A nanobody against a Bacillus DUF2691 protein

One glutamate stood out at the binding site: a negative charge on a strand, in a surface rich in aromatic rings. It belonged to our target, a DUF2691 domain-containing protein from Bacillus. Every structure and outcome here came from computer prediction, and nothing was measured in a lab.

The target sequence, possibly a single domain: MIRGMTFEIPNEYGRFLFEILLALKASSFEWMIAGEEGYFIENGELGRELFPENKMVMAGGDLMLYLSPYTCYLIFADLKAFPKGKAADDIRTYKDFLKSDCQIAILIVDSSYTAVYCKDRERTERLYRFCRERFSNAEYIKDENDRNELAVW

The starting nanobody: QVQLQESGGGLVQPGGSLRLSCAASGDVFYIYDAGWYRQAPGHQRELVAVKLLADRTKYTESVKGRFTISRDNARKMVYLQMNSLKPEDTAVYYCNALIRRLVRGSRKKYLYWGQGTQVTVSS

Predicted starting complex, target first:
Amino acid sequence: MIRGMTFEIPNEYGRFLFEILLALKASSFEWMIAGEEGYFIENGELGRELFPENKMVMAGGDLMLYLSPYTCYLIFADLKAFPKGKAADDIRTYKDFLKSDCQIAILIVDSSYTAVYCKDRERTERLYRFCRERFSNAEYIKDENDRNELAVW
Amino acid sequence: QVQLQESGGGLVQPGGSLRLSCAASGDVFYIYDAGWYRQAPGHQRELVAVKLLADRTKYTESVKGRFTISRDNARKMVYLQMNSLKPEDTAVYYCNALIRRLVRGSRKKYLYWGQGTQVTVSS
């Protein structure tokens, strides 16, 4: 029925990915970072890449520590949460998501448009309330309105 | 192969408006920095407006408040809205854009230029 939500992050420097991960209580998962383009902000300008390698796997606690000190600019992001030891790079459709051990998918495109899929109902509702207060145009993704691919690349 | 094509130029009276469009076609994955430049007869090409990442913009002083640049990656378009046009704005207008092509695994970006569109402001 409810698959997740869409919303728009501001097209500016910020900590939006960290805020999303925090609202999801991301530290308990292992994260597949399947490809993205984003930059840390250093001295008010774009600096080094957030995730310079394709297909990185990070423990959720490490990911949160990695992102916590810095402002970033995100153009694309493709992050997927798995139980420890289950990370995989084979999620492209909602059917793939359902068949897999993947619990959360975070997709950001065009520096703004964000989709989050989440199997856990309580995490989904908590994130939705957060997004309604913090971001623009938060709406549920439902079986009847879903037109997203679950991969950026 | 990527191409930029400008449109929307023409003849307009002083005080009028025009909207220039720049369509990126071909294997375009994403448009990054984009800009509009102009060249009048007997003059060098000059910057008019640029659209940077994070919605940042810069304008040459003579067009501030009159011109607005925008970028639409869903449609792969760059626009220049030109209001309160003056005879001094008469020129060929060129777009450029830093573009990432549809090449798997590559983040390399290339600068492309359009062929230009004529804007004539005449009383």

Residues were numbered sequentially along each chain, without an antibody numbering scheme. That glutamate was the target's E37, and in the starting model the binder met it with Y32 from the CDR1 loop and R100 and K109 from CDR3. The rest of CDR1 lay against the target's I75, F76, D110 and W153, while CDR2 covered Y13 and Y73. Each round made a few swaps in the parent, meaning the best design up to that point.

Round 1. We began with F29→W in CDR1 and L111→D in CDR3. The variant was predicted to bind more tightly and became the parent. The tryptophan lay against the target's F76 and W153, just as the phenylalanine had, and position 111 made no lasting contact before or after. The contacts therefore did not explain the gain, and neither swap could claim it alone.

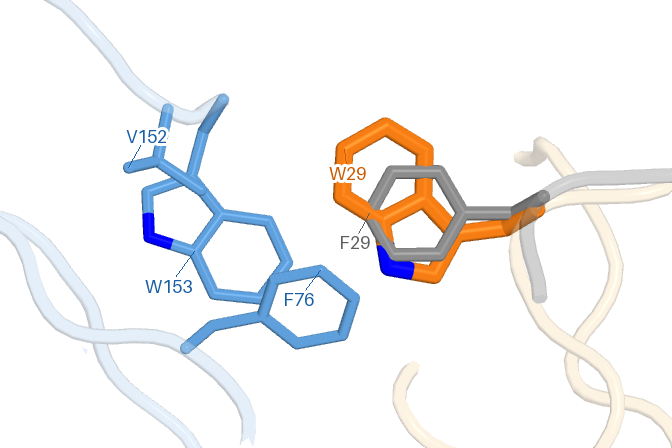
F29→W is shown beside the target's F76, V152 and W153, with the old side chain gray, the new one orange and target residues blue. In every panel, a dashed line is a polar contact in that particular model; the text counts only contacts that most of the models share.

Round 2. Next came Y32→A, L53→T and R107→G, one in each CDR. Predicted binding was far weaker, and the model could no longer place the binder reliably. In the parent, Y32 hydrogen-bonded to the target's E37 and rested on I75, L53 leaned on Y73, and R107 held the backbone of E36 and the charge of E49. Smaller residues probably could not reach these partners, though the costliest loss was unknown.

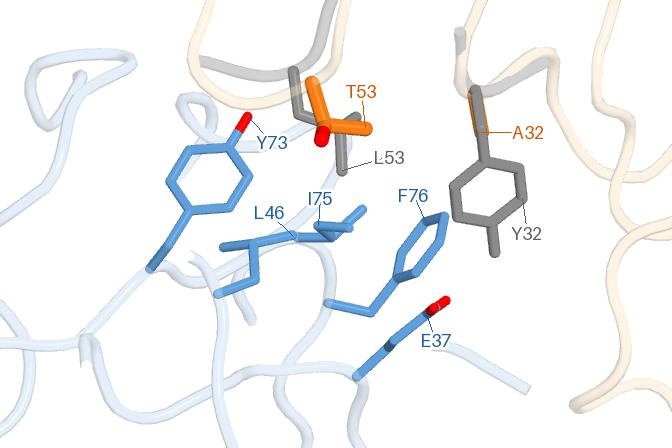
L53→T and Y32→A appear near the target's E37, Y73 and I75, with the variant laid onto the parent's pose.

Round 3. With Y32→K in CDR1 and K109→S in CDR3, the design was predicted to bind much more weakly. No dependable pose emerged. The binder's K109 had formed a salt bridge with the target's E37 and a hydrogen bond with Y39, both a long reach for serine. Lysine at 32 offered the glutamate a new positive charge, but that apparently did not make up for losing both the ring and the original bridge.

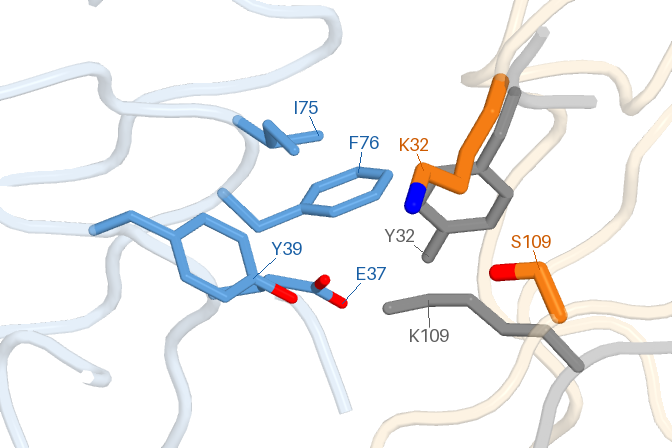
Y32→K and K109→S are drawn with the target's E37, Y39 and I75.

Round 4. Y30→W in CDR1, D55→E in CDR2 and R100→F in CDR3 together gave far weaker predicted binding. The binder's position became uncertain. Its Y30 had nestled against the target's I75 and F76 and hydrogen-bonded to D110, a fit the bulkier tryptophan may have spoiled. Phenylalanine at 100 might still have lain on the target's W153, but could not keep arginine's salt bridge to E37. The binder's D55 had only grazed the target's N11.

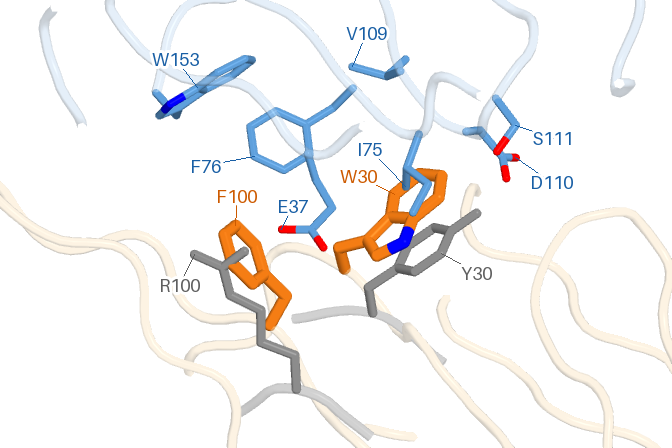
Y30→W and R100→F are seen among the target's E37, F76, D110 and W153.

Round 5. This round paired Y30→F in CDR1 with A54→P in CDR2. The variant was expected to bind much more weakly, and it had no trustworthy pose. Phenylalanine kept the ring but lacked the hydroxyl suited to the target's D110. The binder's A54 had sat against the target's Y13 and Y73, with a backbone hydrogen bond to the latter, and proline both stiffens a backbone and removes its NH. Either swap could have been responsible.

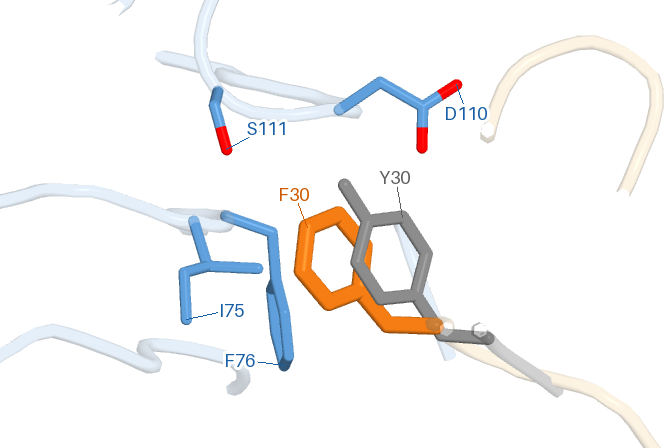
Y30→F is shown with the target's I75, F76, D110 and S111.

Round 6. Three swaps fell within CDR1: W29→F, Y30→H and Y32→K. The prediction was for far weaker binding, without a settled arrangement of the chains. Phenylalanine had already worked at 29 in the starting design, so suspicion fell on the tyrosines. Histidine is shorter and lysine has no ring, so the pair probably failed to cover the target's I75 while reaching D110 and E37.

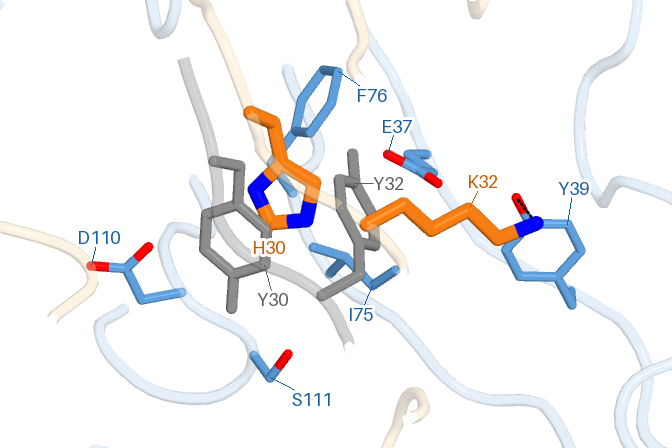
Y30→H and Y32→K appear beside the target's E37, I75, F76 and D110.

Round 7. W29→G in CDR1, with R56→K in CDR2, was predicted to bind about as tightly as the parent, which stayed in place. Glycine gave up the contact with the target's F76 and only brushed W153. Lysine kept arginine's hydrogen bond to the target's Y13 and also lay against that residue. So a ring at 29 seemed dispensable, unless the lysine was masking its loss.

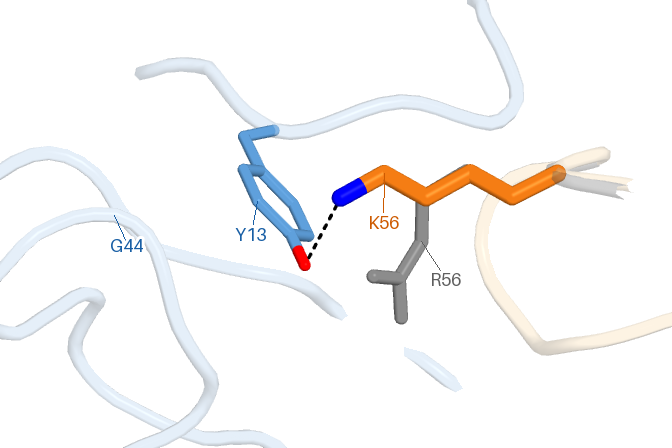
R56→K is drawn next to the target's Y13 and G44.

Round 8. Two prolines entered CDR2, through L53→P and A54→P. Computed binding became much weaker, and the model found no convincing way to seat the binder. These residues had both rested on the target's Y73, with A54 also touching Y13. Consecutive prolines may have reshaped the loop and cost it the backbone hydrogen bond to Y73.

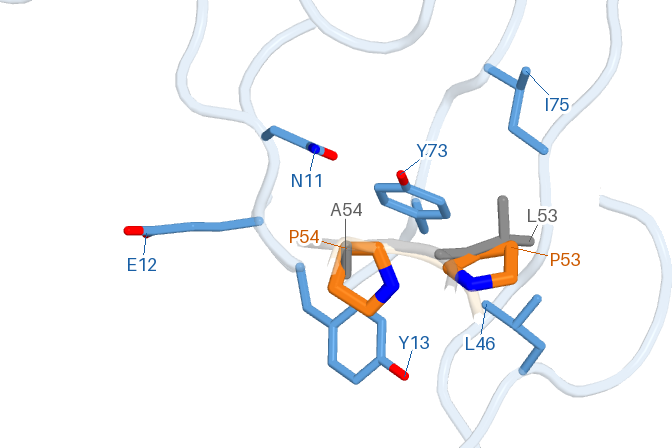
A54→P and L53→P are shown near the target's Y13, Y73 and I75.

Round 9. Combining W29→F with R56→K left predicted binding essentially unchanged, and neither swap was kept. The smaller CDR1 ring touched the target's F76 but no longer W153. In CDR2, lysine again bonded to and lay against the target's Y13, while the binder's D55 settled onto N11. These shifts were apparently minor, or offset one another.

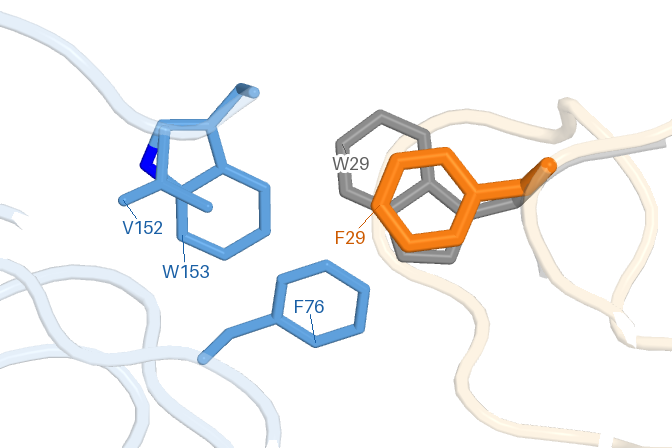
W29→F is seen against the target's F76, V152 and W153.

Round 10. W29→F returned, now with D55→N in CDR2. This too was predicted to bind about as well as the parent, and was set aside. Phenylalanine reached both F76 and W153 on the target, and the neutral asparagine sat closer against N11 than the aspartate had. Neither tryptophan at 29 nor a negative charge at 55 appeared necessary.

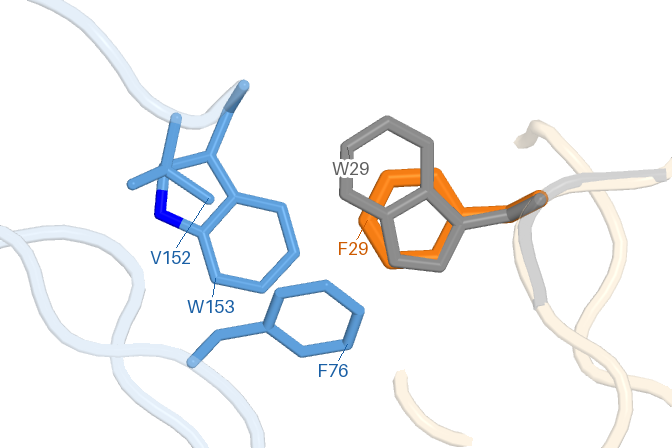
W29→F is drawn with the target's F76, V152 and W153.

Round 11. A stretch of CDR2 took L53→F, A54→V and D55→T, and the result was predicted to bind far more weakly. Its pose could not be pinned down. Leucine and alanine had fitted against the target's Y73, so a ring and a branched side chain may have crowded that surface. Position 55 had scarcely met the target's N11, although threonine could also have altered the loop.

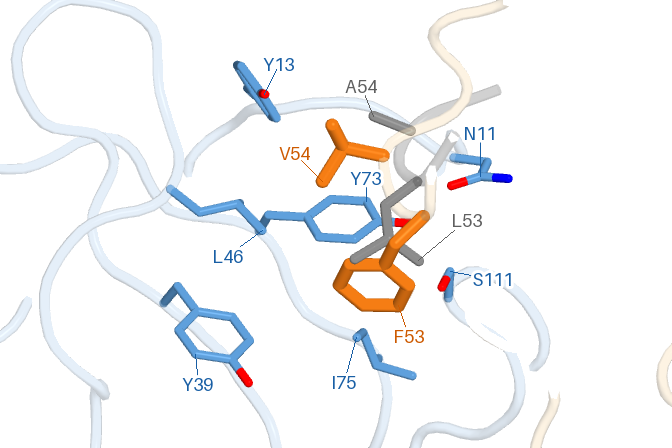
L53→F and A54→V appear near the target's Y13, Y73 and I75, with the variant superimposed on the parent's pose.

Round 12. Here R56→K in CDR2 joined L102→R and Y110→A in CDR3. The variant was predicted to bind more tightly, and all three swaps passed into the new parent. Lysine once more added packing to the hydrogen bond with the target's Y13. R102 just reached the target's W153, where leucine had made no lasting contact, and the binder's position 110 stayed clear of the target. Extra positive charge might have suited this acidic site, but the contacts singled out no cause, and K56 had brought no gain in its earlier pairings.

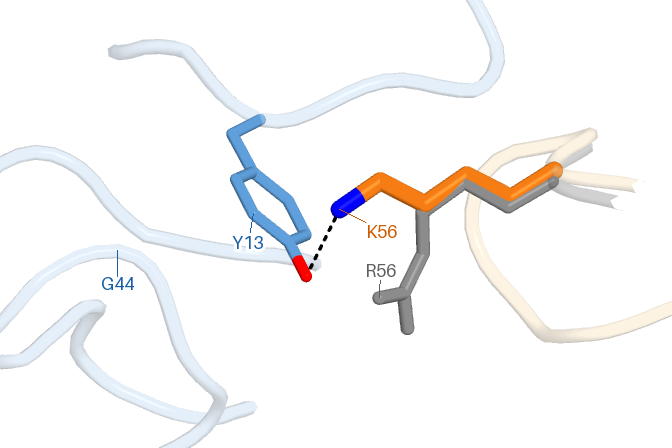
R56→K is shown beside the target's Y13 and G44.

Round 13. Both CDR1 tyrosines were replaced, by Y30→L and Y32→R. Much weaker binding was predicted, with no credible pose. Leucine could offer the target's I75 and F76 a greasy surface, but no hydrogen bond for D110. Arginine had the right charge for the target's E37 but a different shape to set against I75. Each tyrosine had done a polar and a nonpolar job at once, which these replacements probably could not match.

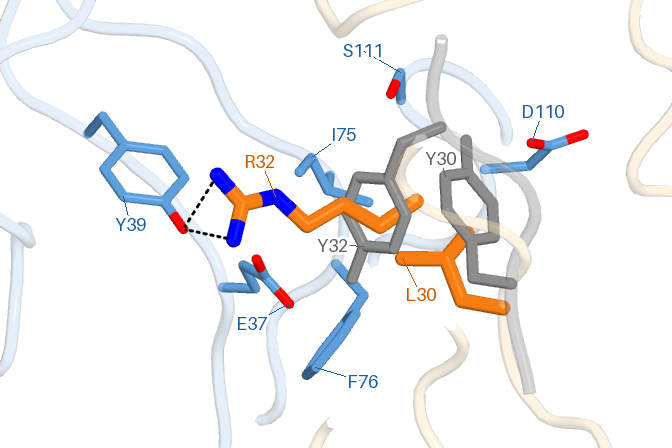
Y30→L and Y32→R are drawn among the target's E37, I75, F76 and D110.

Round 14. L53→I in CDR2 came with R100→T and R107→I in CDR3. The design was expected to bind far more weakly, and the model was unsure where it sat. The arginines had formed salt bridges with the target's E37 and E49, and R107 had also bonded to the backbone of E36 and F51. Losing both charges seemed the likelier cause, though isoleucine's different branching might have disturbed leucine's fit on the target's Y73 and I75.

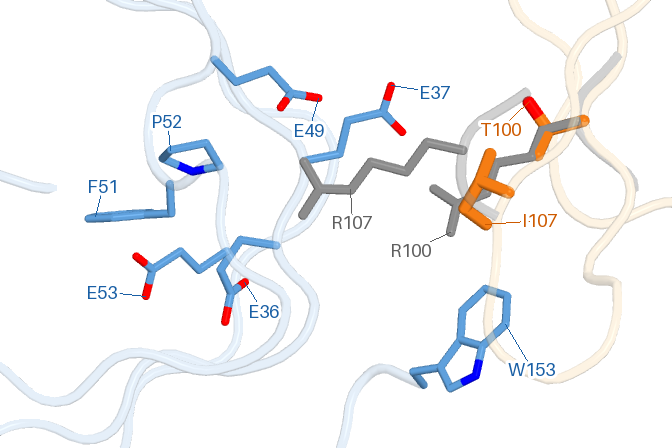
R107→I and R100→T are shown near the target's E37, E49 and W153, with the variant placed in the parent's pose.

Round 15. Y32→L in CDR1, with R104→Q and R107→K in CDR3, was predicted to bind much more weakly. This time there was a pose to inspect. Leucine still touched the target's E37 but lost the hydrogen bond and the contact with I75, and Q104 left the target's W153. K107 kept arginine's bonds and added a salt bridge to the target's E36. The binder's R100 gained a bridge to E49, while K109 lost its bridge to E37. The new contacts apparently could not compensate for the looser hold on E37, I75 and W153.

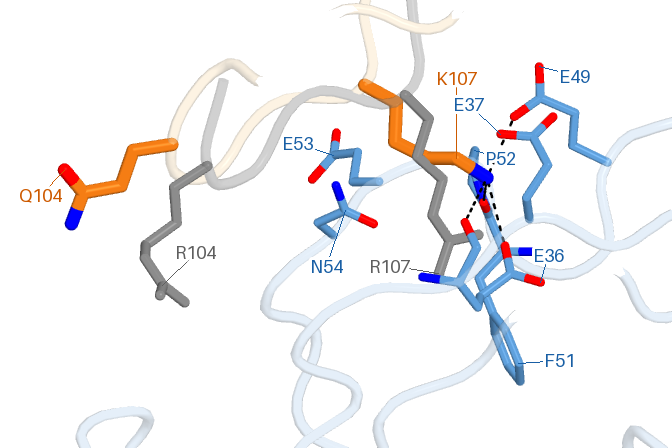
R107→K and R104→Q appear near the target's E36, E49 and F51, with the parent laid onto the variant's pose.

The best design was the one from round 12, carrying F29→W, R56→K, L102→R, Y110→A and L111→D. It was predicted to bind far more tightly than the start, although its modelled interface was only moderately certain.

Its sequence: QVQLQESGGGLVQPGGSLRLSCAASGDVWYIYDAGWYRQAPGHQRELVAVKLLADKTKYTESVKGRFTISRDNARKMVYLQMNSLKPEDTAVYYCNALIRRRVRGSRKKADYWGQGTQVTVSS

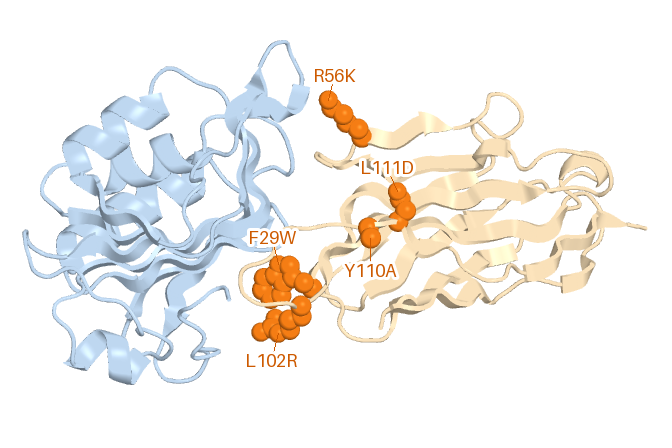
The whole final complex is shown with the target pale blue, the binder pale orange and the side chains that differ from the start as orange spheres.

So what did this target want? The predictions favored tyrosines at binder positions 30 and 32, with rings against the target's I75 and hydrogen bonds to D110 and E37. They favored long, positive side chains in CDR3: R100 and K109 for the target's E37, R107 for E49 and the nearby backbone, and perhaps R104 over W153. In CDR2, they favored leucine at 53 and a small alanine at 54 against the target's Y73. These positions were always changed in groups, so their individual importance remained an inference.

Binder positions 29, 55 and 56 were more forgiving, and the predicted gains came in rounds that left the core intact while changing peripheral residues. The things to avoid, by these predictions, were replacing the CDR1 tyrosines, stripping positive charge from the CDR3 contacts, and putting proline or extra bulk at 53 and 54.